The target was a Fur family transcriptional regulator (ferric uptake regulator) from Flavobacteriaceae.

Target sequence: MNTLENILVEKKIKPTAMRLLVLKYLKQQDGAVSLADIEASFDQSDRVTIYRTVKTFESKGLLHSITTNNVTQYALCSQGCDEDKHHDTHLHFVCNKCKKTICLTQVSIPKIEIPQDFQLDDIEVVAKGICKECKS

Starting binder, an 83-residue minibinder: ESFLIKFLEENPGYAIKFQKIMLSNVDEKEYEKAWDVLVKKGDIDLFEKEINDLMENEGFSKEEKKAVKIFLKLLKEFYKKNQ

Nothing was measured in the laboratory; every structure and outcome here is a computed prediction.

The first candidate changed alanine 15 to glycine in the binder's second helix. The starting design had no reliable predicted placement on the target, so Ala15 had no known contacts. After this mutation, the binder was predicted to bind more loosely. It remained unplaced, leaving no contacts to explain the result, though glycine tends to destabilize helices.

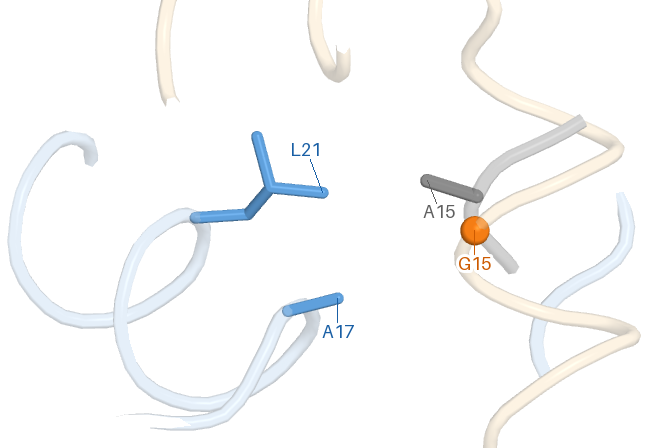
Alanine 15 to glycine near target Ala17 and Leu21, with the old side chain in gray, the new one in orange and target residues in blue. Only one of the repeated predictions is pictured each time, with dashes for its possible hydrogen bonds; only those that persist from model to model count as bonds in the text.

Isoleucine 16 to threonine came with leucine 23 to aspartate, both in the second helix and neither with known contacts. This was likely a binder on par with the starting design. The more polar side chains did not settle its position, and neither was kept.

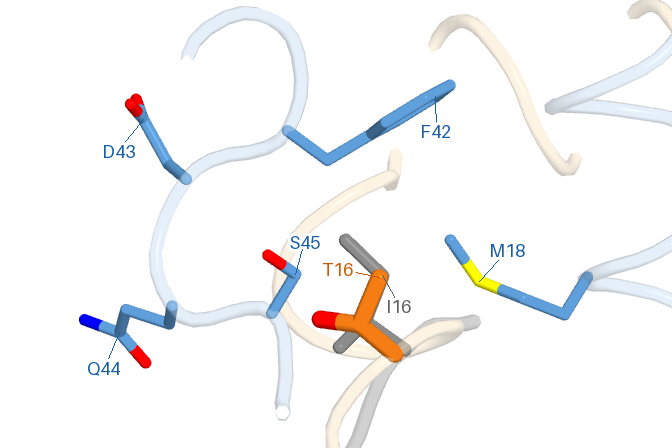
Isoleucine 16 to threonine, with target Met18, Phe42 and Gln44.

Leucine 8 to valine shortened a first-helix side chain whose partners were also unknown. If tested, this candidate would be expected to come out behind the starting design. Its placement stayed uncertain; valine's shorter reach and poorer fit to helices were possible causes.

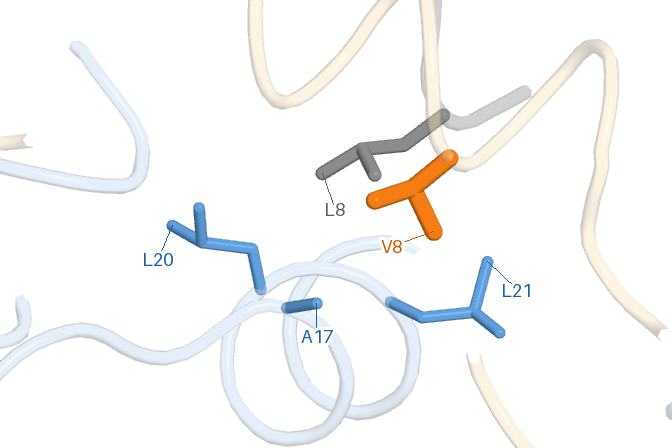
Leucine 8 to valine, with target Ala17, Leu20 and Leu21.

Isoleucine 5 to methionine in the first helix was paired with lysine 40 to leucine in the third, again without known contacts. The resulting complex was predicted to be tighter, and this became the best design so far. The binder now had a defined position, with Met5 against target Leu4, Leu20 and Lys24, and Leu40 just grazing target Val9. Flexible, nonpolar methionine plausibly suited that leucine patch, although neither mutation was tried alone.

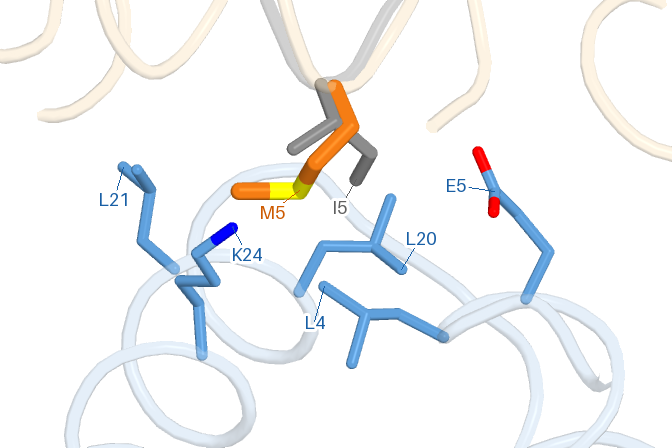
Isoleucine 5 to methionine, with target Leu4, Leu20, Leu21 and Lys24.

Serine 2 to alanine altered the binder's N-terminal loop, where Ser2 hydrogen-bonded to target Glu5. In the prediction, the mutation seemed to hurt binding severely. The binder could no longer be placed reliably. Alanine lacks serine's hydroxyl, suggesting that this hydrogen bond helped anchor the end of the chain.

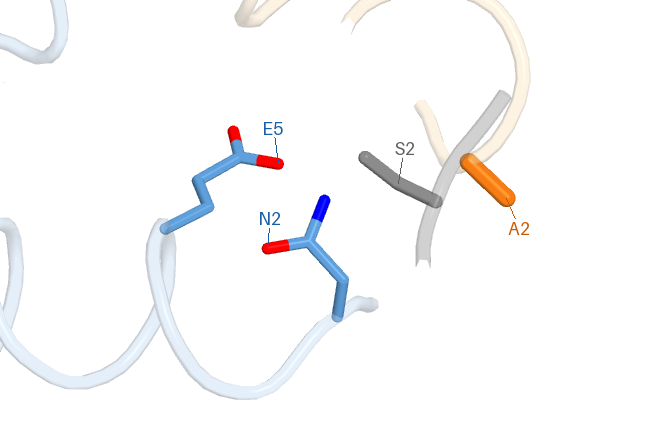
Serine 2 to alanine, with target Asn2 and Glu5.

Glycine 13 to lysine and glutamate 32 to arginine were made together. Gly13, in the second helix, only brushed target Gln44, while Glu32, in the third, lay against target Lys14 and Arg19 and formed a salt bridge with the latter. After these mutations, the binder was predicted to bind far more loosely. Its placement dissolved. Arginine facing two basic residues was a likely cause, but Lys13 may have contributed.

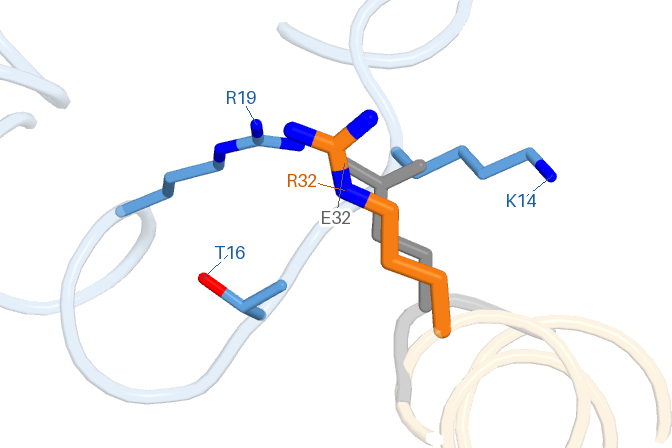
Glutamate 32 to arginine, with target Lys14, Thr16 and Arg19.

Glutamine 19 to asparagine accompanied tryptophan 35 to phenylalanine. Gln19, in the second helix, touched target Met18 and hydrogen-bonded to its backbone; Trp35, in the third, rested on target Thr16 and Ala17. This was likely a better binder than the best design so far, and both mutations were carried forward. Asn19 kept the Met18 contact without the hydrogen bond, while Phe35 reached target Pro15 as well as Thr16 and Ala17. The smaller ring may have seated better there, though the credit could not be divided.

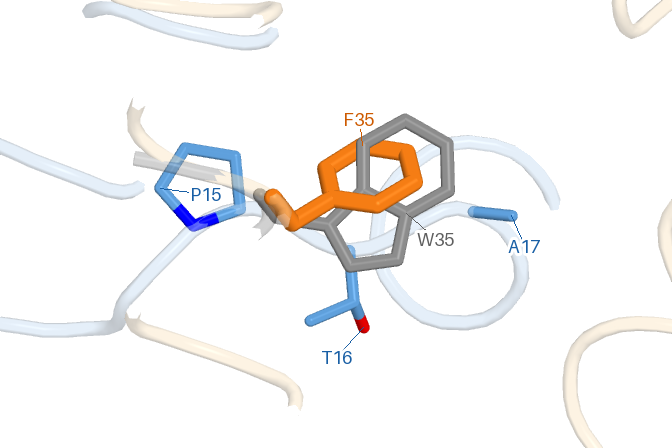
Tryptophan 35 to phenylalanine, with target Pro15, Thr16 and Ala17.

Glutamate 1 to phenylalanine and glutamate 9 to serine replaced two residues, in the N-terminal loop and first helix, that both formed salt bridges with target Lys24. If tested, the pair would be expected to fall far behind the best design so far. No dependable complex emerged. Neither replacement carried a charge, so Lys24 probably lost its acidic partners on both sides.

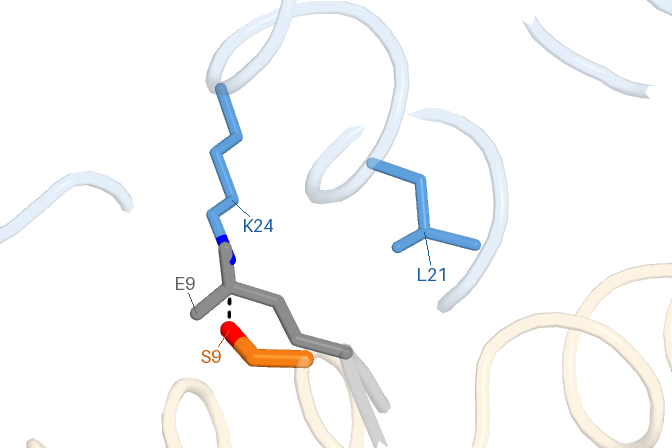
Glutamate 9 to serine, with target Leu21 and Lys24.

Proline 12 to glutamine changed a residue at the start of the second helix that had no consistent target contact. The complex bearing it was predicted to be tighter, and the mutation was kept. Gln12 lay against target Leu21 and Phe42, while binder Asn19 gained a contact with target Ala17 and a hydrogen bond to the Met18 backbone. The longer side chain probably covered nonpolar surface that proline could not reach.

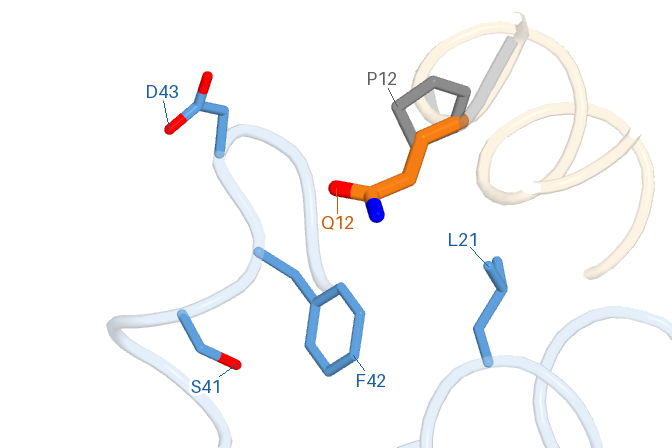
Proline 12 to glutamine, with target Leu21, Ser41, Phe42 and Asp43.

Glutamine 12 to lysine then varied the same contact with target Leu21 and Phe42. The mutation seemed not to matter for predicted binding, and Gln12 stayed. Lys12 touched the same two residues, though binder Lys20 lost contact with target Asp46. Both glutamine and lysine have a stretch of methylene groups, which apparently mattered more than the tip.

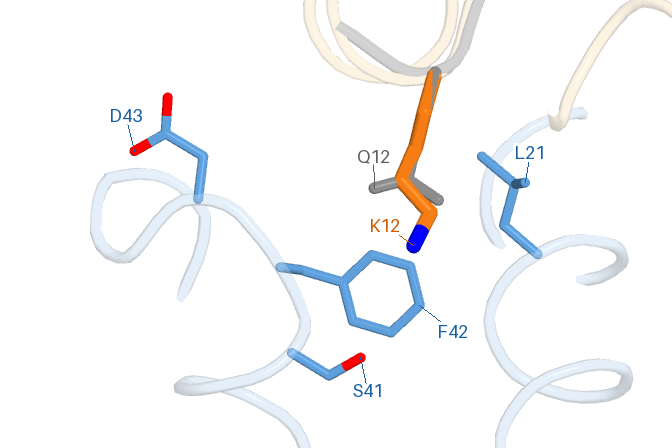
Glutamine 12 to lysine, with target Leu21, Ser41, Phe42 and Asp43.

Leucine 23 to glutamate altered a second-helix residue that only skimmed target Thr49 and Arg52. After this mutation, the binder was predicted to bind as before, and it was not kept. Glu23 hydrogen-bonded to Thr49, but binder Glu28 lost its salt bridge with Arg52. The gain and loss may have cancelled.

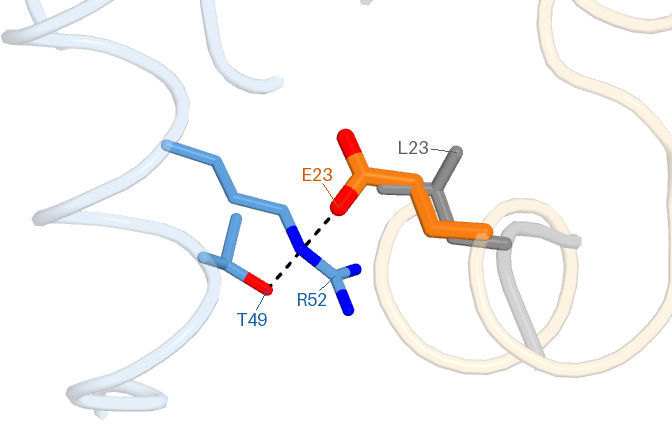
Leucine 23 to glutamate, with target Thr49 and Arg52.

Aspartate 36 to glutamate lengthened a third-helix side chain that formed a salt bridge with target Lys14. This was likely a binder level with the best design so far, which stayed unchanged. Glu36 retained the bridge, and binder Phe35 added a contact with target Leu20. Flexible lysine could presumably meet an acid of either length.

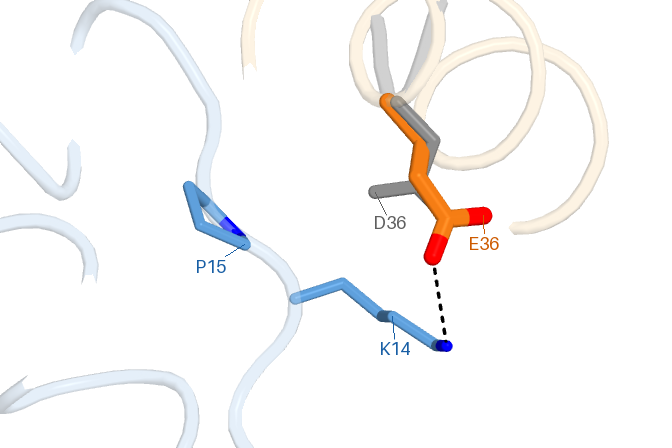
Aspartate 36 to glutamate, with target Lys14 and Pro15.

Aspartate 36 to glutamate returned alongside valine 39 to alanine. Asp36 paired with target Lys14, and Val39, a helical turn further on, touched target Glu5 and Pro15. If tested, this candidate would be expected to draw level with the best design so far; it was not adopted. The salt bridge survived, and Ala39 touched only Pro15. Binder Phe35 and Leu40 gained contacts with target Leu20 and Val9, respectively, perhaps making up for the smaller side chain.

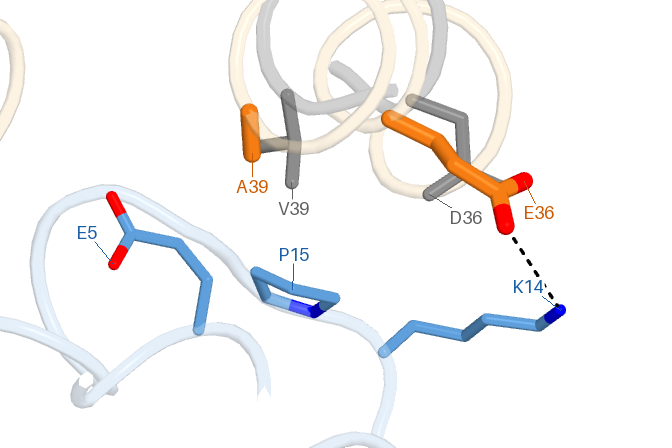
Valine 39 to alanine and aspartate 36 to glutamate, with target Glu5, Lys14 and Pro15.

Valine 39 to alanine was next combined with lysine 41 to glutamate. Val39 met target Glu5 and Pro15, whereas Lys41, also in the third helix, had no lasting target contact. The predicted complex was no different in strength, and neither mutation was kept. Ala39 again held only Pro15, binder Leu40 settled against target Val9, and Glu41 stayed out of the interface, which probably made its reversed charge harmless.

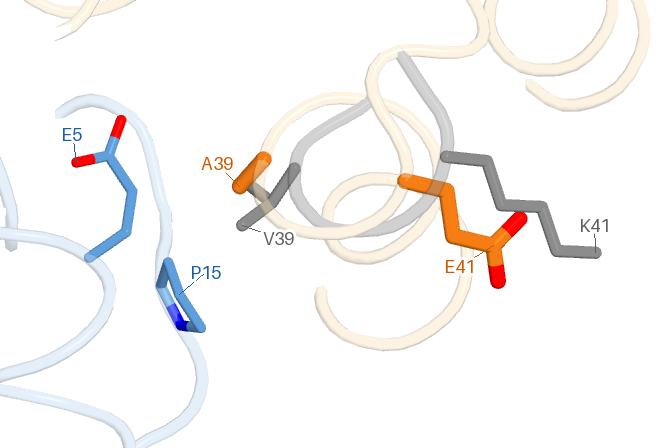
Valine 39 to alanine, from the candidate also bearing lysine 41 to glutamate, with target Glu5 and Pro15.

Glutamate 9 to lysine was paired with lysine 20 to leucine. At this stage Glu9 lay against target Lys24, and Lys20, in the second helix, against target Asp46. The pair seemed to hurt predicted binding badly. The binder lost its defined position. Lys9 may have repelled Lys24, and Leu20 offered an aspartate no opposite charge, but their effects could not be separated.

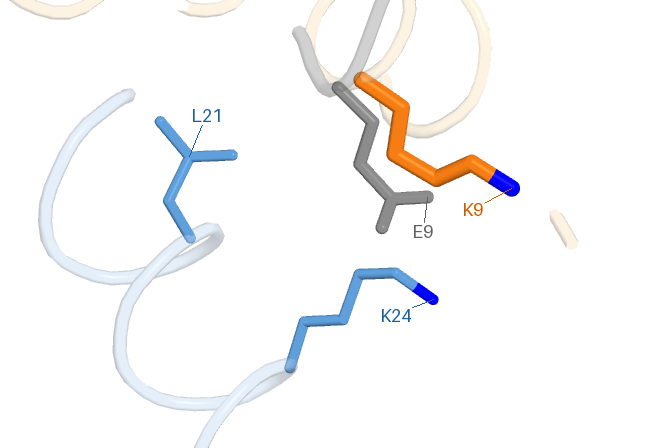
Glutamate 9 to lysine, with target Leu21 and Lys24.

Isoleucine 16 to leucine came with tyrosine 31 to glutamate. Ile16 touched target Met18 and Phe42, and Tyr31, in the third helix, touched target Thr16. After these mutations, the binder was predicted to bind more loosely. Both replacements kept those partners, and binder Leu23 and Glu32 gained contacts with target Thr49 and Arg19, respectively. However, binder Asn19 lost its Ala17 contact and its hydrogen bond to the Met18 backbone, and binder Lys20 left Asp46. Either mutation might have shifted the second helix out of its better fit.

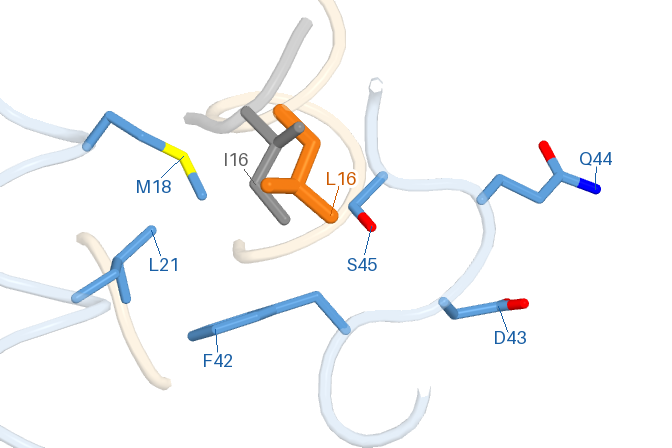
Isoleucine 16 to leucine, with target Met18, Leu21 and Phe42.

Glutamate 32 to lysine and aspartate 36 to leucine replaced the residues that formed salt bridges with target Arg19 and Lys14, respectively. This was likely a far poorer binder than the best design so far. Lys32 touched target Lys14 and Thr16 but brought a positive charge close to Arg19, while Leu36 lay on Lys14 and Pro15. Binder Phe35 gained target Leu20, but binder Met5 lost Leu21 and Asn19 lost Ala17. The added contacts apparently could not replace charge pairing, consistent with the earlier candidate bearing Arg32.

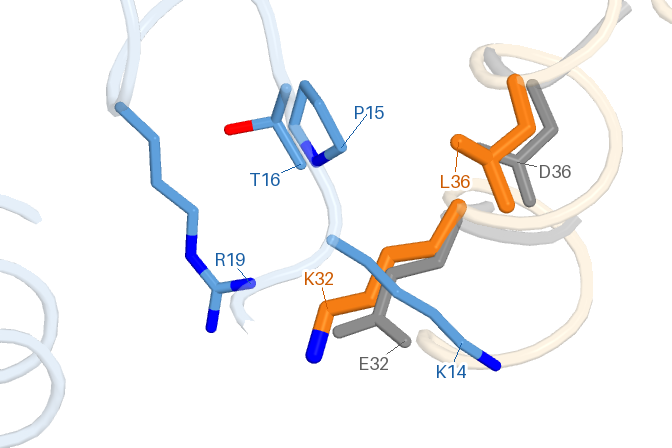
Glutamate 32 to lysine and aspartate 36 to leucine, with target Lys14, Pro15, Thr16 and Arg19.

Glutamate 9 to aspartate was combined with phenylalanine 35 to lysine. Glu9 touched target Lys24, and Phe35 covered target Pro15, Thr16 and Ala17. If tested, this candidate would be expected to finish far behind the best design so far. It could not be placed with confidence. Trading an aromatic ring for a charge on a largely nonpolar surface was a plausible cause, though the shorter Asp9 may also have fallen short of Lys24.

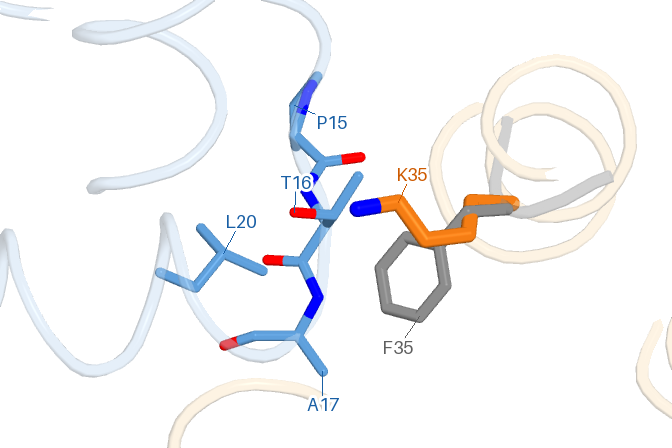
Phenylalanine 35 to lysine, laid onto the earlier design's pose, with target Pro15, Thr16, Ala17 and Leu20.

The best design overall carried five mutations: isoleucine 5 to methionine, proline 12 to glutamine, glutamine 19 to asparagine, tryptophan 35 to phenylalanine and lysine 40 to leucine. It had a confidently modelled interface and was predicted to bind far better than the starting design.

Final sequence: ESFLMKFLEENQGYAIKFNKIMLSNVDEKEYEKAFDVLVLKGDIDLFEKEINDLMENEGFSKEEKKAVKIFLKLLKEFYKKNQ

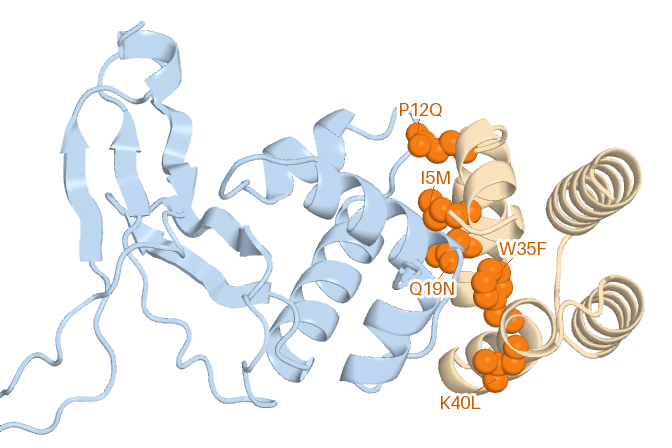
The whole final complex, with the target in pale blue, the binder in pale orange and side chains that differ from the start as orange spheres.

The predictions favored a nonpolar center ringed by complementary charges. In the center, binder Met5 and Leu8 shared target Leu20 and Leu21, Ile16 met Met18 and Phe42, and Phe35 covered Pro15 through Ala17, with Tyr31 beside Thr16. Binder position 12 favored a long side chain reaching Leu21 and Phe42, either glutamine or lysine. Ser2 and Asn19 supplied hydrogen bonds to target Glu5 and the Met18 backbone.

Around that center, the predictions favored acids facing the target's basic residues: binder Glu1 and Glu9 by Lys24, Glu28 by Arg19 and Arg52, Glu32 by Arg19, and aspartate or glutamate at 36 by Lys14. Binder positions 23, 39 and 41 tolerated the changes tried. The predictions argued against removing the Ser2 hydroxyl and, on evidence from paired mutations, against stripping those acids or placing a positive charge at binder positions 9, 32 or 35.